# Mutations in a minibinder against 6-carboxy-5,6,7,8-tetrahydropterin synthase

A loop histidine, approached by two binder helices at once, was the most distinctive residue of the modelled site on bacterial 6-carboxy-5,6,7,8-tetrahydropterin synthase. A 67-residue minibinder against this site was mutated in successive trials, each compared with the best design so far, called the baseline. All structures and outcomes were computed predictions, and no affinity was measured.

Target sequence: MEEIELSKTFGFEAAHFLPNVPEGHKCKRMHGHSFRFAVYLKGEIDPHTGWIMDFGELKSIVKPILDEHLDHYVLNDVPGLENPTSENIAVWLWNQLKPKLPLLDKITLYETCTSSCVYRGPKK

Starting binder sequence: GEPFDESLPVKEQIRFVLKLLRKNAKKYPARVKAAHKIFFEQIGDFDPSDKELEKAFEKAIRILRGQ

The histidine was target His72. In the starting model, Leu18, Leu21 and Arg22 of binder helix 1 lay against it, as did Phe40 of helix 2. Earlier in helix 1, Lys11 and Ile14 covered target Met30, and Arg15 formed a salt bridge with target Asp77. Binder His36 and Phe40 met target Glu13, while binder Ile43 and Phe46 lay along the target segment from Lys26 to Gly32. All mutations below were made in the binder.

1. The first trial was Ile43→Ser; relative to the baseline, predicted binding deteriorated. Ile43, in helix 2, had rested on target Gly32 and shared a backbone hydrogen bond with it. Serine only grazed target His31 and Gly32, and binder Phe40 lost contact with target His72. The larger nonpolar side chain probably helped seat the backbone against the target strand. Ile43 was retained.

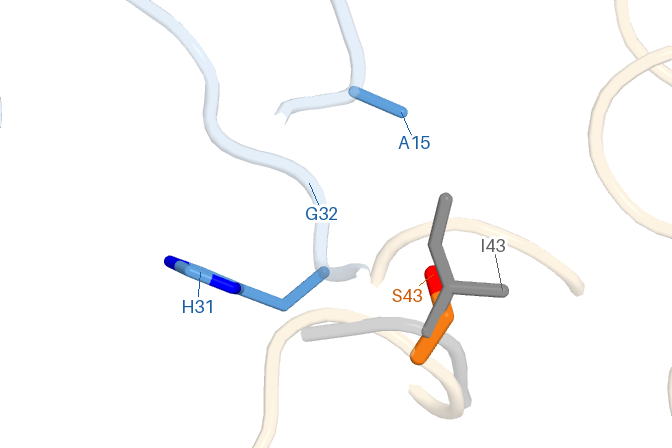
Ile43→Ser beside target Ala15, His31 and Gly32, with the old side chain in gray, the new one in orange and target residues in blue. These views use one predicted model apiece and draw its polar contacts as dashes; the description keeps to bonds found in a majority of the models.

2. Applied to the baseline, Lys11→Pro favored predicted binding. The lysine, in helix 1, had lain against target Phe17 and Met30, whereas proline touched only Met30, so added contact did not account for the gain. Proline is often well accommodated near the start of a helix, and it may have stiffened this one while removing a charge from a nonpolar patch. The mutation entered the baseline.

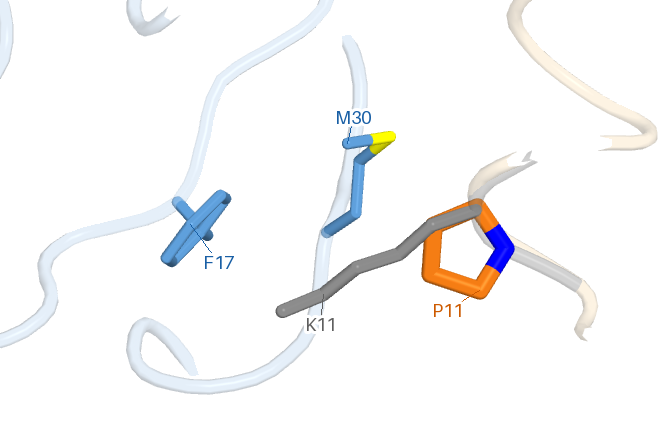
Lys11→Pro beside target Phe17 and Met30.

3. Gln42→Ala + Leu64→Ile strengthened predicted binding to the target. Neither position 42 in helix 2 nor position 64 in helix 3 made lasting contact with the target, before or after mutation. An effect on the binder's own fold was possible, but the contacts offered no explanation and neither mutation was tested alone. Both were carried forward.

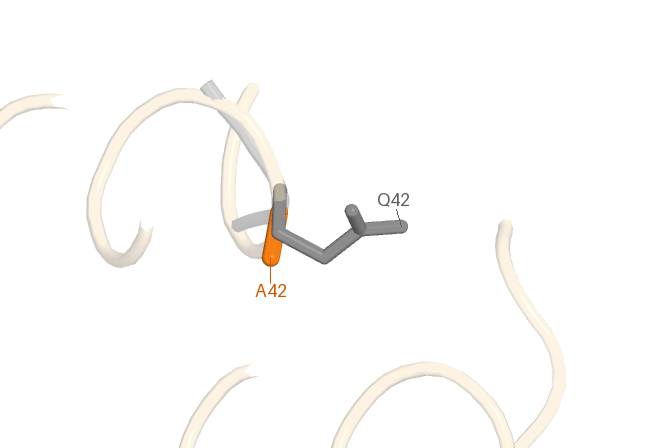
Gln42→Ala, with no target residue near enough to be drawn.

4. The predicted outcome of Phe40→Asp was a large loss of binding. From helix 2, the phenyl ring had covered target Glu13, Ala14, Gly32 and His72. Aspartate instead placed a negative charge near that of Glu13, the binder shifted on the target, and binder His36 lost the hydrogen bond it made to His72 in the baseline. Lost packing and charge repulsion probably both contributed. The baseline was unchanged.

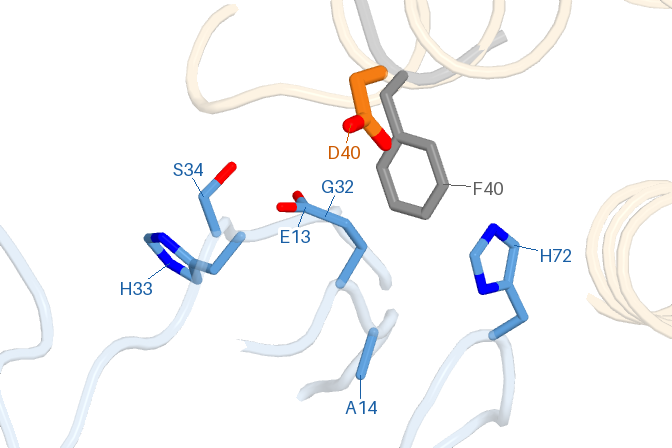
Phe40→Asp among target Glu13, Ala14, Gly32, His33, Ser34 and His72.

5. When the binder took on Arg15→Asn + Ile43→Gln, its predicted engagement with the target was severely impaired. Arg15, in helix 1, had lain on target Val74 and paired with target Asp77, and Ile43 had held helix 2 against target Gly32. The variant could not be placed reliably on the target. Asparagine lacks the reach and charge for the salt bridge, and glutamine made a packing position polar, but their effects could not be separated. Neither was kept.

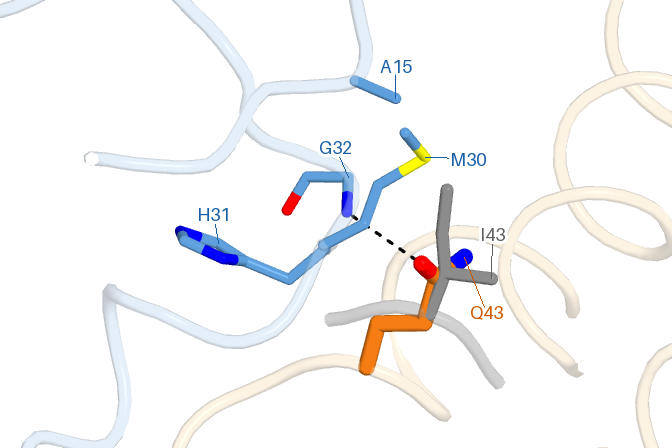
Ile43→Gln near target Ala15, Met30, His31 and Gly32.

6. The next trial was Arg22→Lys + Asp47→Ser; predicted binding remained about level with the baseline. Like arginine, Lys22 lay against target His72 and Tyr73, although it hydrogen-bonded to the backbone of target Asp67 and Asp71 instead of His72. In the binder loop, Ser47 gave up a marginal contact with target Arg29.

Elsewhere, binder His36 went from hydrogen bonding with target His72 to leaning on it, binder Phe40 lost that histidine, and the backbone of binder Phe46 gained a hydrogen bond to Arg29. A long, positive side chain of either kind appeared to suit position 22. The pair was not adopted.

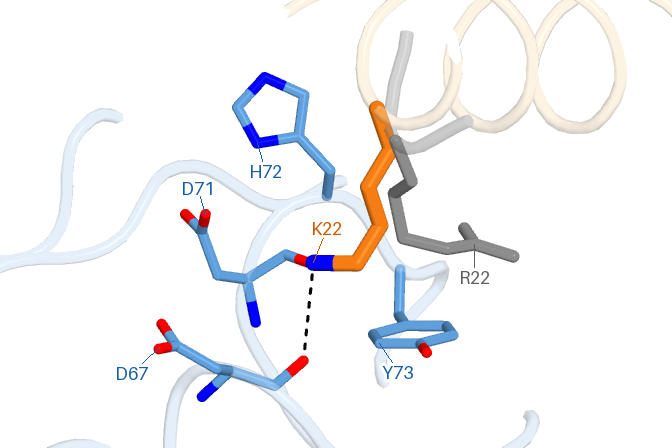
Arg22→Lys beside target Asp67, Asp71, His72 and Tyr73.

7. Applied to the baseline, Ile14→Arg + Arg22→Glu strongly disfavored predicted binding. Ile14 had covered target Met30, and Arg22 had engaged target His72 and Tyr73. No dependable bound arrangement emerged for the variant. One mutation put a charge into a nonpolar contact of helix 1, and the other removed a hydrogen-bond donor and reversed its charge, so either could have been responsible. Both were discarded.

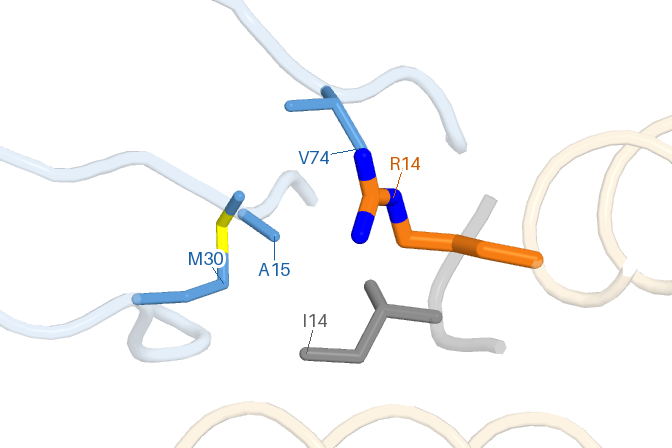
Ile14→Arg near target Ala15, Met30 and Val74.

8. Arg22→Glu + Glu52→Asn greatly weakened predicted binding to the target. Glu22 made only glancing contact with target Asp71, His72 and Tyr73, and the backbone hydrogen bond was gone. Binder Leu18 came away from Tyr73, and binder Phe40 from target Gly32 and His72. New contacts from binder His36 to His72 and from the binder Phe46 backbone to target Arg29 did not compensate.

Position 52, in helix 3, had no persistent target contact in either form. Glu22 was therefore the likelier cause, since a carboxylate cannot donate a hydrogen bond and may be repelled by Asp71, although it was not tested alone. The baseline stood.

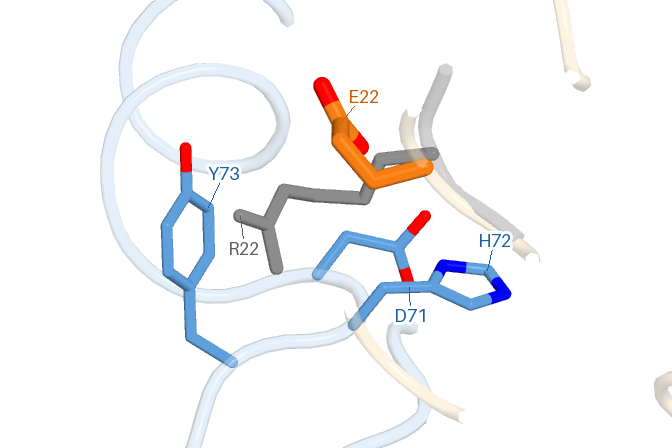
Arg22→Glu beside target Asp71, His72 and Tyr73.

9. The predicted outcome of Ile14→Arg alone was a large loss of binding. Where isoleucine had rested on target Met30, arginine yielded no trustworthy model of the complex. The likely reason was the cost of burying a bulky, charged group against methionine. This mutation was thus sufficient for a loss like that in trial 7, though that did not clear Arg22→Glu. Ile14 was retained.

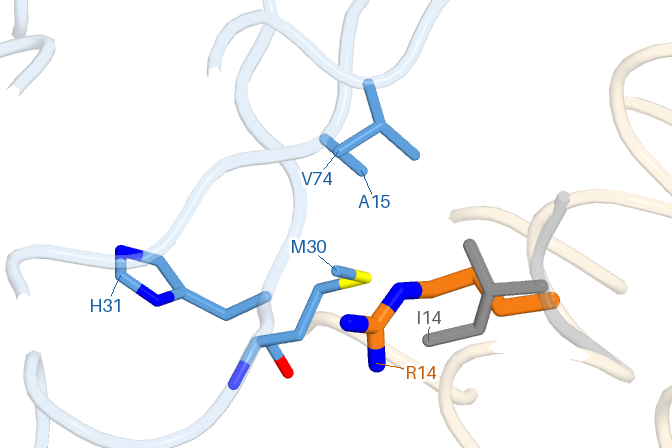
Ile14→Arg, with the variant laid onto the earlier design's pose, near target Ala15, Met30, His31 and Val74.

10. When the binder took on Leu18→Arg, its predicted engagement was severely impaired. Leu18, midway along helix 1, had fitted against the rings of target His72 and Tyr73. The variant had no well-defined position on the target, so its contacts could not be assessed. As at position 14, a compact nonpolar side chain appeared to fit where a long, charged one did not. The mutation was dropped.

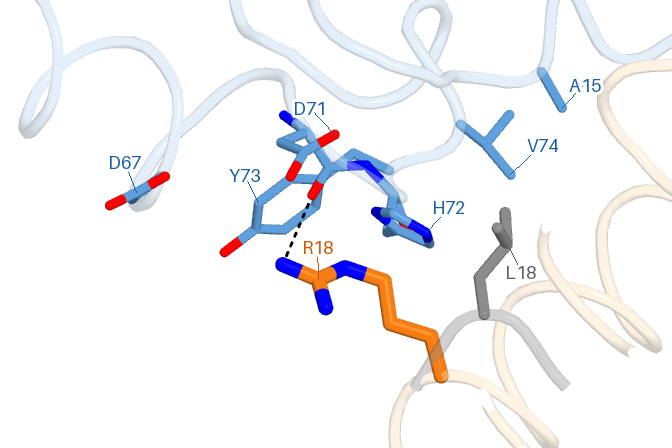
Leu18→Arg among target Ala15, Asp67, Asp71, His72, Tyr73 and Val74.

11. The next trial was Gly44→Ala; relative to the baseline, predicted binding was essentially unchanged. Glycine, at the end of helix 2, had brushed target Gly32, and alanine made similarly faint contact with target His31 and Gly32. Binder Phe46 gained packing and a backbone hydrogen bond with target Arg29. There seemed to be room for a methyl group but little benefit from it, and Gly44 stayed.

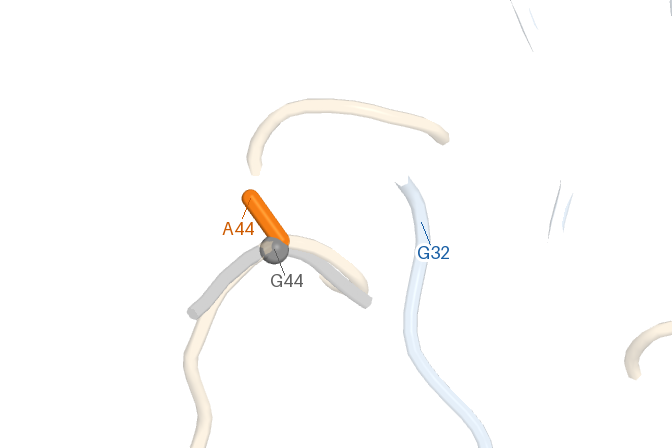
Gly44→Ala beside target Gly32.

12. Applied to the baseline, Arg15→Ile strongly disfavored predicted binding. Arginine had lain across target Val74 and formed the salt bridge with target Asp77. Isoleucine scarcely reached Val74 and offered no charge to Asp77. This suggested that both length and positive charge mattered here, consistent with the asparagine variant in trial 5. Arg15 was retained.

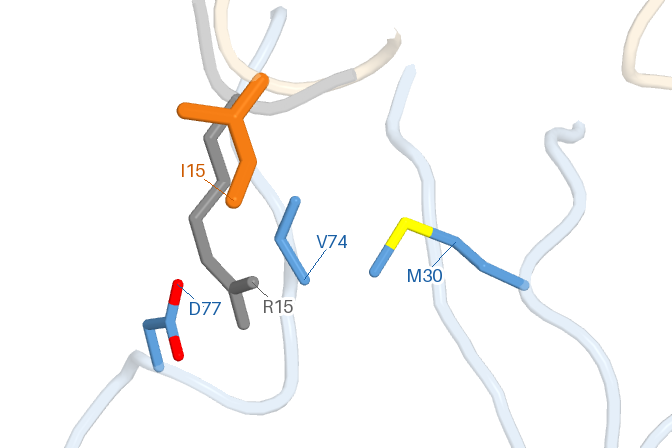
Arg15→Ile near target Met30, Val74 and Asp77.

13. Leu53→Glu left predicted binding about the same. The leucine, in helix 3, had made slight contact with target Arg29, and glutamate formed a salt bridge with it. An ion pair at the edge of an interface may do little more than repay the cost of displacing water, which could explain the absence of a gain. The mutation was not carried forward.

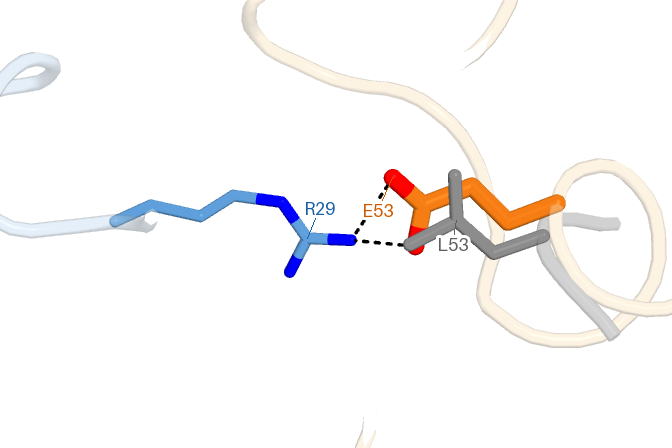
Leu53→Glu beside target Arg29.

14. The predicted outcome of Asp45→Glu was no real change in binding. Neither residue at this loop position held a consistent contact with the target in this comparison. The mutation kept the charge and added only a methylene group, which presumably altered little at the interface. Asp45 stayed in the baseline.

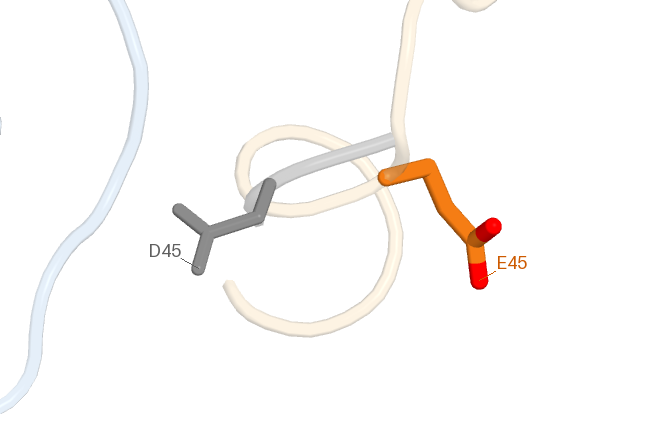
Asp45→Glu, with the old binder laid onto the new pose and no target residue near enough to be drawn.

15. When the binder took on Phe40→Leu, its predicted engagement was severely impaired. Leucine still touched target Glu13 and Gly32 but no longer packed against Ala14 or His72, although binder His36 gained packing on the latter. Together with trial 4, this suggested that the position needed the broad, flat ring and that nonpolar character alone was insufficient. The missing His72 contact was probably not the whole cause, since it had also disappeared in trial 6 without penalty. Phe40 was retained.

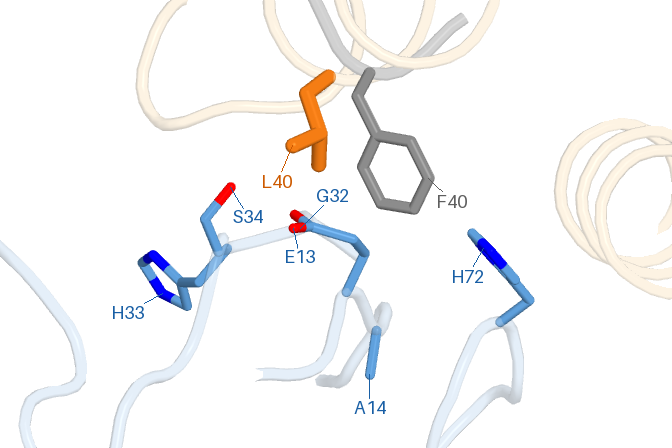
Phe40→Leu among target Glu13, Ala14, Gly32, His33, Ser34 and His72.

16. The next trial was Pro48→Lys; relative to the baseline, predicted binding improved. Both residues hydrogen-bonded to target Arg29 through the binder backbone, so the contacts at this loop position did not explain the gain. Removing the constraint of the proline ring may have let the loop settle more favorably. Lys48 entered the baseline.

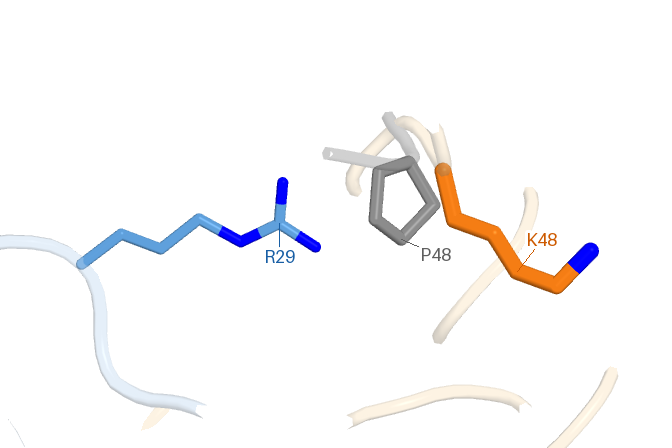
Pro48→Lys beside target Arg29.

17. Applied to the baseline, His36→Lys + Glu41→Lys was predicted to be roughly binding-neutral. His36, in helix 2, had rested on target Glu13 and hydrogen-bonded to target His72. Lys36 formed a salt bridge with Glu13 instead, and binder Phe40 lost its contact with His72. Position 41, in the same helix, had no stable target contact in either form. The new ion pair may have offset the lost interactions. Neither mutation was kept.

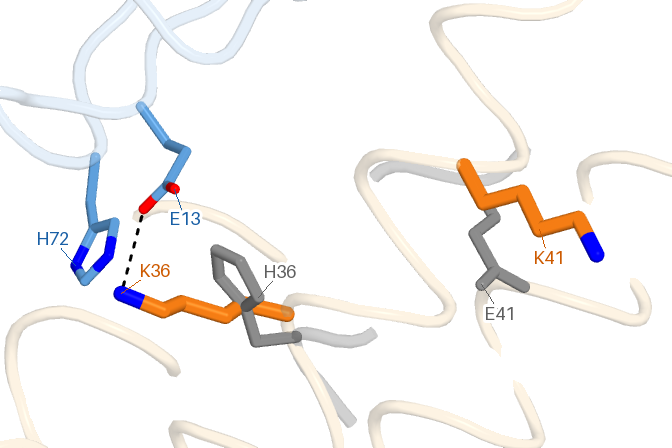
His36→Lys + Glu41→Lys with target Glu13 and His72.

18. Lys48→Arg left predicted binding essentially unchanged. The backbone hydrogen bond to target Arg29 persisted, as it had with proline and lysine. The similar results for two flexible, positive side chains fitted a benefit from either losing proline or adding charge, and did not distinguish between them. Lys48 was retained.

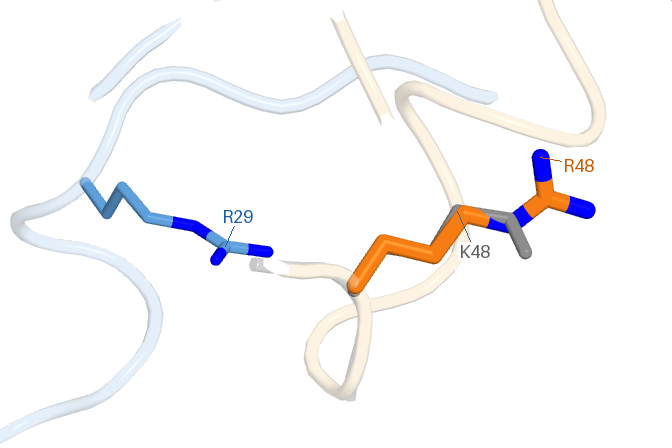
Lys48→Arg beside target Arg29.

The best design overall was that of trial 16, which carried Lys11→Pro + Gln42→Ala + Pro48→Lys + Leu64→Ile. Its predicted binding was far better than that of the starting design, and its interface was modelled with confidence.

Final binder sequence: GEPFDESLPVPEQIRFVLKLLRKNAKKYPARVKAAHKIFFEAIGDFDKSDKELEKAFEKAIRIIRGQ

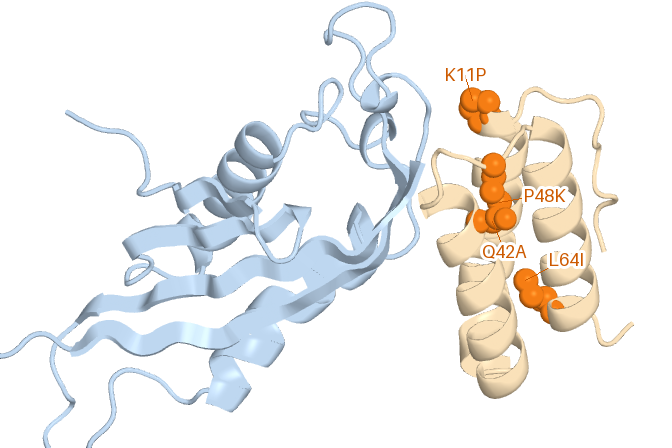
The whole final complex, with the target in pale blue, the binder in pale orange and the side chains that differ from the start as orange spheres.

For this target, the predictions favored a nonpolar face on binder helix 1 flanked by long, positive side chains. Ile14 and Pro11 covered target Met30, while Leu18 met target His72 and Tyr73, alongside the unmutated Leu21. Arg15 reached target Asp77, and position 22 accepted arginine or lysine as a donor to the target backbone. On helix 2, the predictions favored the aromatic ring of Phe40 and the nonpolar bulk of Ile43 against the target strands around Ala14 and Gly32, with histidine or lysine tolerated at binder position 36. The following binder loop held target Arg29 through the backbone of residues 45, 46 and 48, with Phe46 resting on target Lys26 and His31, and lysine or arginine suited position 48 better than proline.

The predictions argued against arginine at binder positions 14 and 18, a shorter, uncharged residue at 15, a smaller, nonaromatic residue at 40, a small polar residue at 43 and, less certainly, an acid at 22. New salt bridges to target Glu13 or Arg29 brought no clear advantage. The favored designs left the central contacts intact and differed near the start of helix 1, in the loop and at positions away from the target.